An arginine juts from a helix of the target, a BolA family transcriptional regulator from Acetobacteraceae, placing a positive charge at one end of the binding site.

Target sequence: MNNNSTRADRIREILERELAPTHLEIHDDSARHAHHASAKALGQGGETHFNVAVTSARFDGLGRIARHRLVNTLLAPEFESGLHALSLVLEAEESV

Starting minibinder: MLKELLEKAKKEYGNENFELNVYEEDGYYTLSIIKIKDPTKVRKIEVTDKKIKLSWWKDKNDPSTGREFSSPVDGPEYEEVIKDAVEWIIEELQ

Predicted structure:
């Protein structure tokens, strides 16, 4: 793909492609967590903590944990390359 | 009430393969889940009255292997969410 993309860009690309969301917000919250022991253990690198909100029909019929499992699967490459934590709000279209 | 839901899960899912423990720490109620034959892997479900956090490590002695989710949870949802979370964790540890 490209070597200078940010993790937020890659997360956005993956979620847009796989979930076709009607609402997508991604916020890199790593700076607020830089003082935590886990961030220090990871070398205080950026791009480790993200707040993600998604509304997608792909969540229709899925319970809360099943939605989280789906997102965990989609973002597995990012977890392998340094993503540490996700704060997730995942909404189905029909839940509204 | 949250502690009772974790104790219920401990009773329902603990067996000769998985050790589950419930404790209170720093304002959280925590359920830890350990595969007895591979105790280097630790999983935790931490709850408050507003959110659930799932934490796991491939190797508990290497902090870089840690991952976590968190999300808000409404009070009425907690029993189902905890049950589903425990079942996911146990499936992953199989």

That arginine, Arg64, forms a salt bridge with binder Glu77. The binder's second helix lies along the target helix, while its fifth strand pairs with the backbone of target His84, Leu86 and Leu88. All structures and outcomes here are computed predictions, and none is measured. Each design is compared with the template, the best design so far.

## Design 1: A85D

What does A85D do in the binder's second helix? Predicted binding is reduced. Ala85 rests against target Ile65, whereas aspartate forms a salt bridge with target Arg64. Binder Glu77 loses its own bridge, and binder Val81 and Trp88 lose contact with target Ile65 and Asn72, respectively. The new charge seems to compete with an existing pair and unsettle the helix.

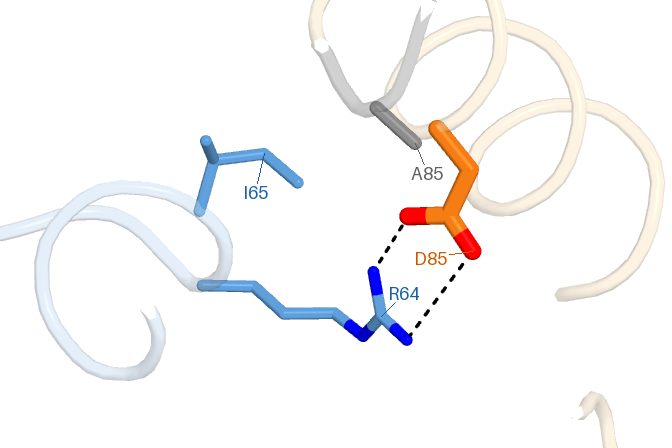
A85D beside target Arg64 and Ile65, with the old side chain gray, the new one orange and target residues blue. Throughout, dashed lines are the polar contacts of just the one model drawn; the discussion ignores those that don't recur across predictions.

## Design 2: P63F

How does P63F fare in a binder loop? It leaves predicted binding essentially unchanged. Proline has no lasting target contact, and phenylalanine only grazes target Ser38 and His84, probably burying too little surface to matter.

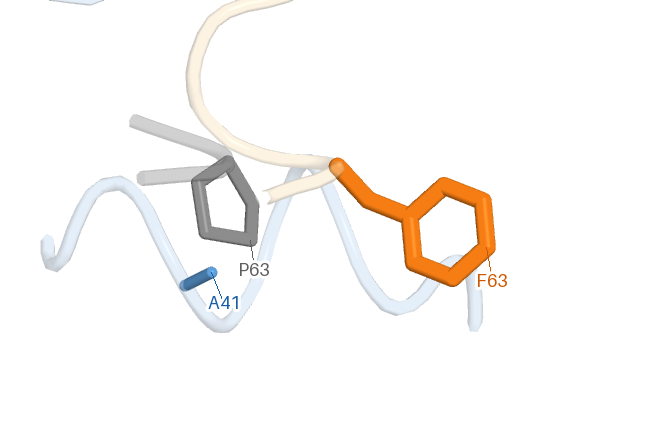
P63F with target Ala41.

## Design 3: W56S

What follows from W56S in the fourth strand? Predicted binding is about the same. Tryptophan only brushes target Asn72, so little is surrendered when serine fails to reach the target. Elsewhere, binder Ser64 meets target Leu42, without evident benefit.

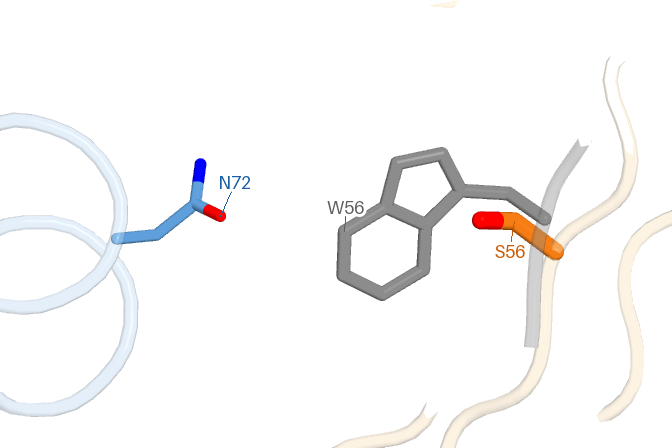
W56S with target Asn72.

## Design 4: V81R

What happens with V81R in the second helix? Predicted binding is sharply reduced. Valine nestles against target Arg64 and Ile65, but the arginine design cannot be placed reliably, so its contacts are unknown. A long, positive side chain plausibly crowds this spot and repels Arg64.

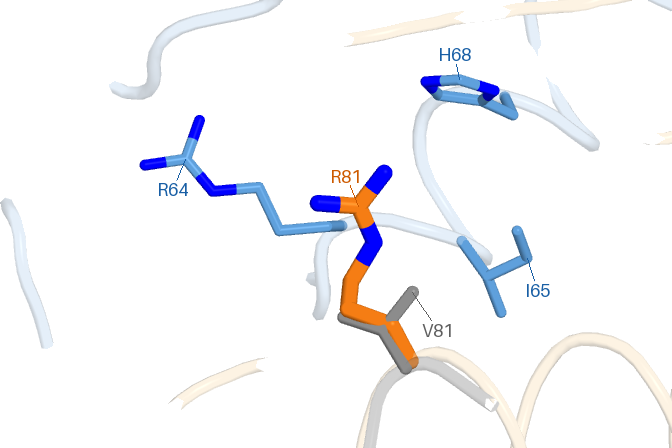
V81R with target Arg64, Ile65 and His68.

## Design 5: S71D

How does the fifth strand respond to S71D? The substitution reduces predicted binding. Serine lightly touches target Arg64, His68 and Leu88. Aspartate presses closer, forming a salt bridge with Arg64 and a hydrogen bond with His68, while binder Ser64 and Ser70 also gain contacts. These gains do not explain the result, though partly burying a charge may cost more than they repay.

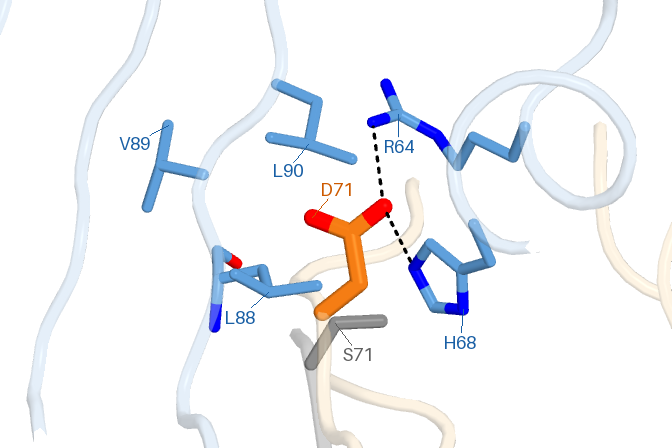
S71D with target Arg64, His68 and Leu88 among its neighbours.

## Design 6: D84L

What is the effect of D84L in the second helix? Predicted binding is reduced. Both side chains lie against target Ile65, so the contacts offer no explanation. Aspartate may better suit the charge of a target helix bearing Arg64 and Arg69.

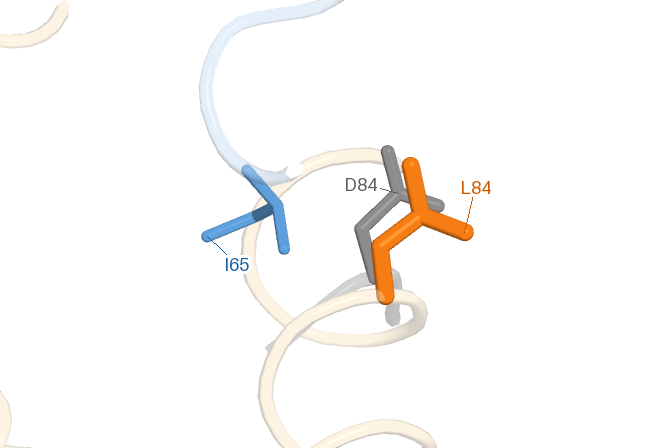
D84L with target Ile65.

## Design 7: R67Y+V81A+D84T

What does R67Y+V81A+D84T do across the fifth strand and second helix? Together, the substitutions reduce predicted binding. Tyr67 keeps arginine's contact with target Phe79 and adds target His84. Ala81 retains target Ile65 but, being shorter than valine, loses Arg64. Thr84 meets Ile65 as aspartate does. Thinner packing or the altered charges could be responsible, but no substitution can be singled out.

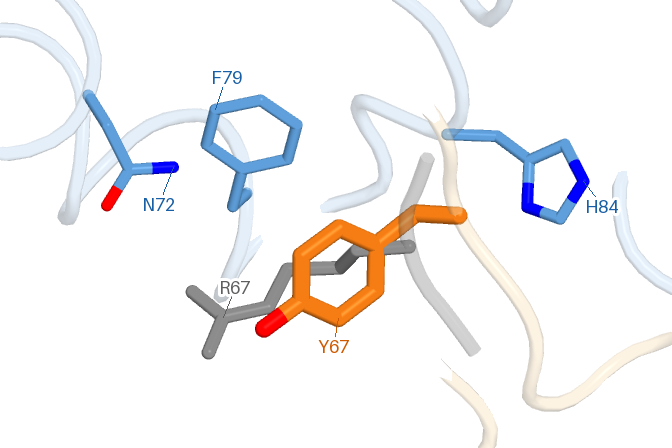
R67Y with target Asn72, Phe79 and His84.

## Design 8: E68H

How does E68H fare in the fifth strand? Predicted binding is improved, and this design replaces the starting sequence as the template. Like glutamate, binder His68 pairs through its backbone with target His84 and Leu86 and touches target Ala85. It also lies against His84 and adds a hydrogen bond to it. The benefit may come from those contacts or simply from removing a negative charge.

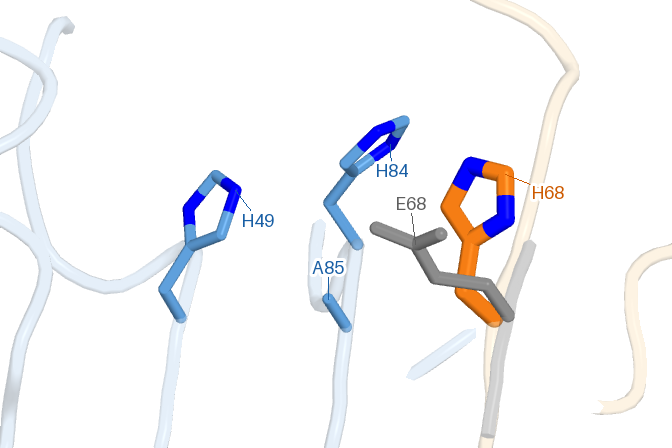
E68H with target His49, His84 and Ala85.

## Design 9: F69Q

What comes of F69Q, next along the strand? It improves predicted binding and joins the template. Phenylalanine contacts target Asn72, Phe79, Leu86 and Leu88. Glutamine keeps the leucines, settles against target His68, and hydrogen-bonds to that residue's side chain and backbone and to Asn72. Binder Ser71 also meets target His68, although binder His68 loses its added contacts with target His84. An amide seems to suit this partly polar patch better than a nonpolar ring.

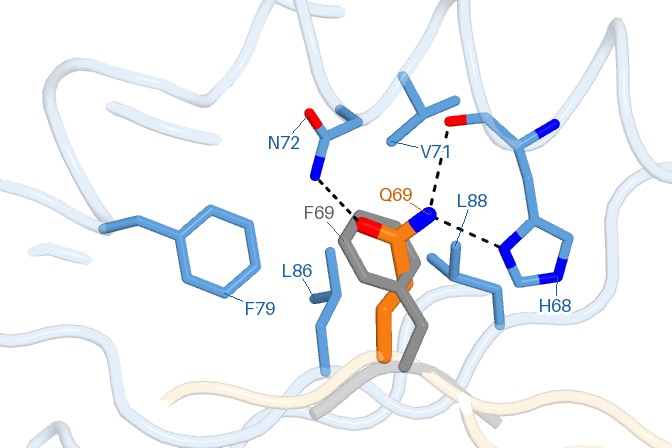
F69Q with target His68, Val71, Asn72, Phe79, Leu86 and Leu88.

## Design 10: E12K

What does the charge reversal E12K do in the first helix? Predicted binding holds about steady. Neither side chain engages the target. Binder His68 regains its contacts with target His84, and binder Gln69 slips off target Leu86, with no clear net effect.

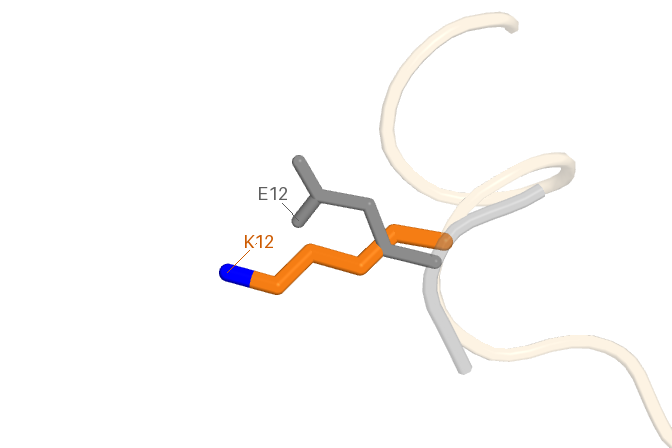
E12K, with no target residue near enough to draw.

## Design 11: W88N

How does the second helix respond to W88N? Predicted binding is greatly reduced. Tryptophan spans target Ile65, His68, Arg69 and Asn72. Asparagine reaches only Ile65 and Arg69, hydrogen-bonding to the latter. Binder Glu91 also loses its salt bridge with Arg69, and binder Gln69 leaves target Leu86. A small amide apparently cannot replace the broad cover of the indole ring.

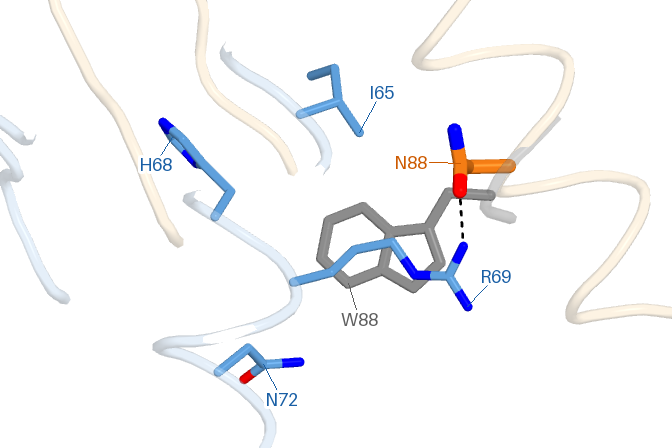
W88N with target Ile65, His68, Arg69 and Asn72.

## Design 12: I52L

What happens with I52L in the fourth strand? Predicted binding is effectively unchanged, and the template keeps isoleucine. That residue makes no steady target contact, while leucine skims target Ile65 and His68. Binder His68 gains contact with target His84, but binder Ser71 eases away from target His68, so these small shifts may cancel.

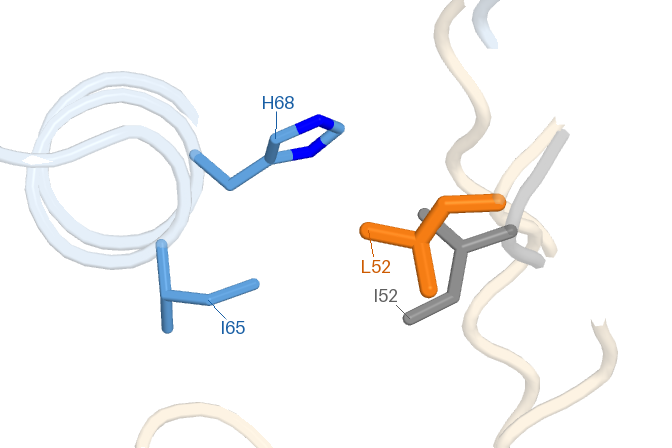
I52L with target Ile65 and His68.

## Design 13: Y29V

What is the effect of Y29V in the second strand? There is no appreciable change in predicted binding. Neither tyrosine nor valine holds a target contact, which probably explains why the difference in size matters so little.

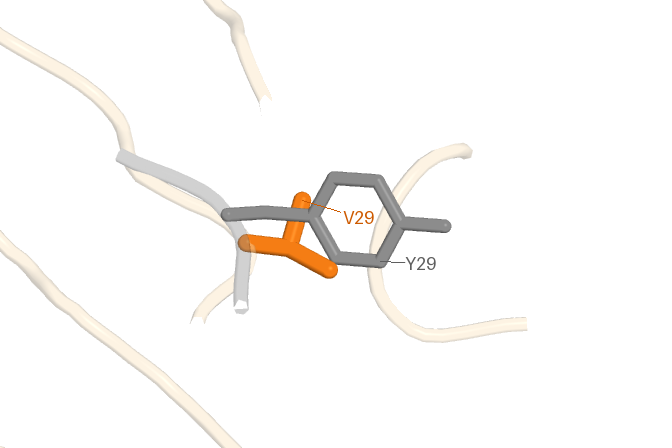
Y29V, with no target residue close enough to show.

## Design 14: L5K+V42L+I52L

What follows from L5K+V42L+I52L, in the first helix, third strand and fourth strand? Predicted binding is improved, and all three enter the template. Binder positions 5 and 42 have no steady target contact before or after, and Leu52 newly grazes target Ile65 and His68.

Elsewhere, binder Leu54 settles against target His68, and binder His68 recovers its packing and hydrogen bond with target His84. Binder Gln69 gives up some contacts with target His68 and its bond to target Asn72. Since I52L alone is neutral, the combination may subtly repack the binder, but the contacts do not establish the cause.

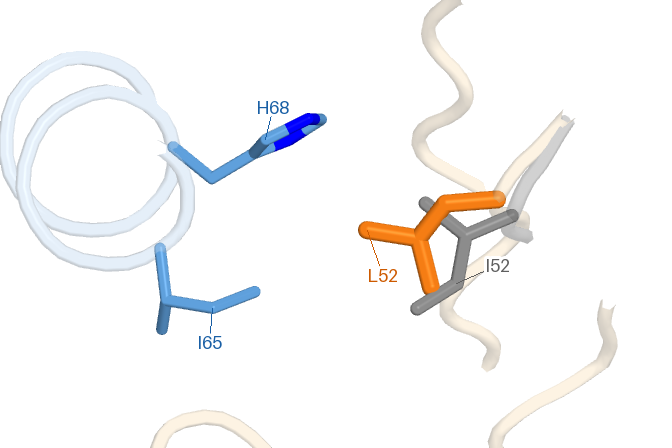
I52L with target Ile65 and His68 nearby.

## Design 15: H68N

How does H68N fare in the binder's fifth strand? Predicted binding stays about level, and histidine remains in the template. Asparagine preserves the backbone pairing and the contact with target Ala85, but drops histidine's extra contacts with target His84. This suggests that E68H helps mainly by removing glutamate.

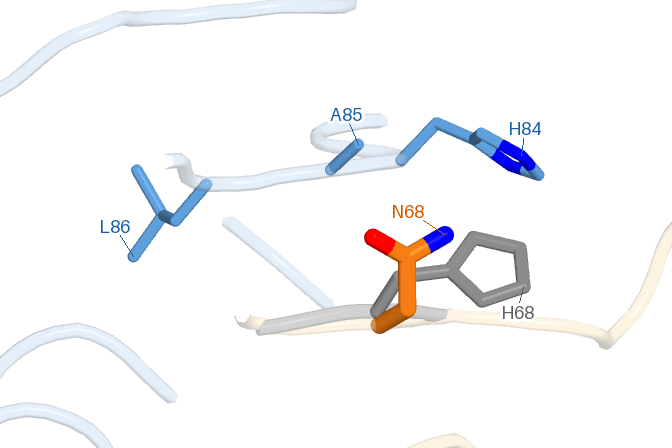
H68N with target His84, Ala85 and Leu86.

## Design 16: S71K

What does S71K do in the same strand? It strongly reduces predicted binding. Serine hydrogen-bonds to target His68, whereas lysine leans on that ring and brings a positive charge close to target Arg64. Binder Gln69 gains contact with target His68, but binder Leu54, His68 and Val73 each lose an interaction. Repulsion is a likely contributor, and since aspartate also fares poorly, the position seems to prefer a small, neutral residue.

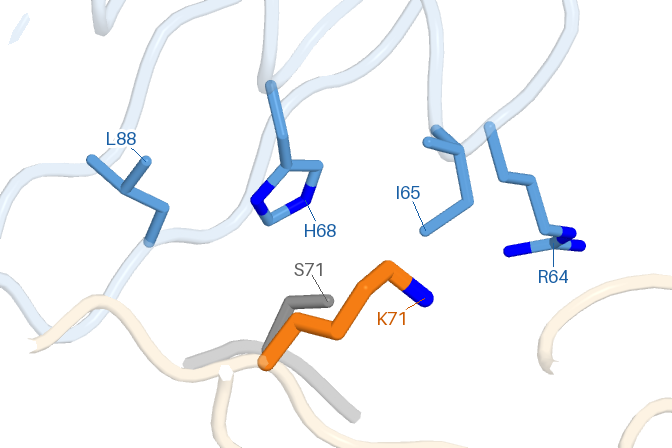
S71K with target Arg64, Ile65, His68 and Leu88.

## What the target wants

The best design overall is design 14, carrying L5K+V42L+I52L+E68H+F69Q. Its predicted binding is greatly improved over the start, and its interface is modelled with confidence.

Final sequence: MLKEKLEKAKKEYGNENFELNVYEEDGYYTLSIIKIKDPTKLRKIEVTDKKLKLSWWKDKNDPSTGRHQSSPVDGPEYEEVIKDAVEWIIEELQ

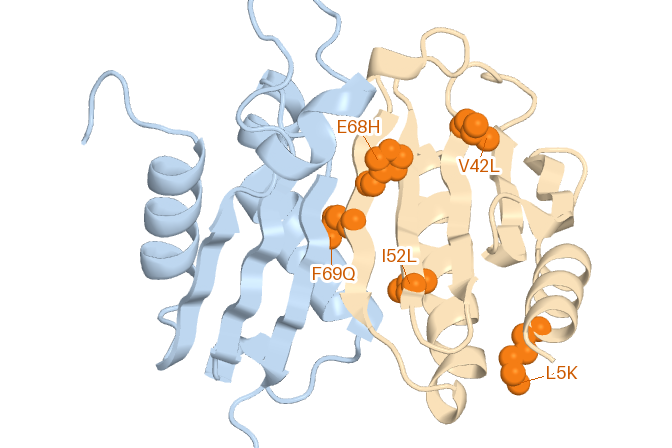
The final complex, with the target pale blue, the binder pale orange and side chains that differ from the start as orange spheres.

The predictions favor a binder strand that pairs, through positions 68 and 70, with the backbone of target His84, Leu86 and Leu88. Along that strand they prefer histidine or asparagine to glutamate at 68, glutamine at 69 to combine packing with hydrogen bonding, and a small, neutral serine at 71 facing target His68.

On the binder helix, they favor compact, nonpolar Val81 and Ala85 against target Ile65, aspartate over leucine at 84, and the broad ring of Trp88 across the target helix. Binder Glu77 and Glu91 flank this patch, pairing with target Arg64 and Arg69. The changes to avoid are a positive charge at binder position 71 or 81, aspartate at 71 or 85 even when it makes a salt bridge, and a small polar replacement for Trp88.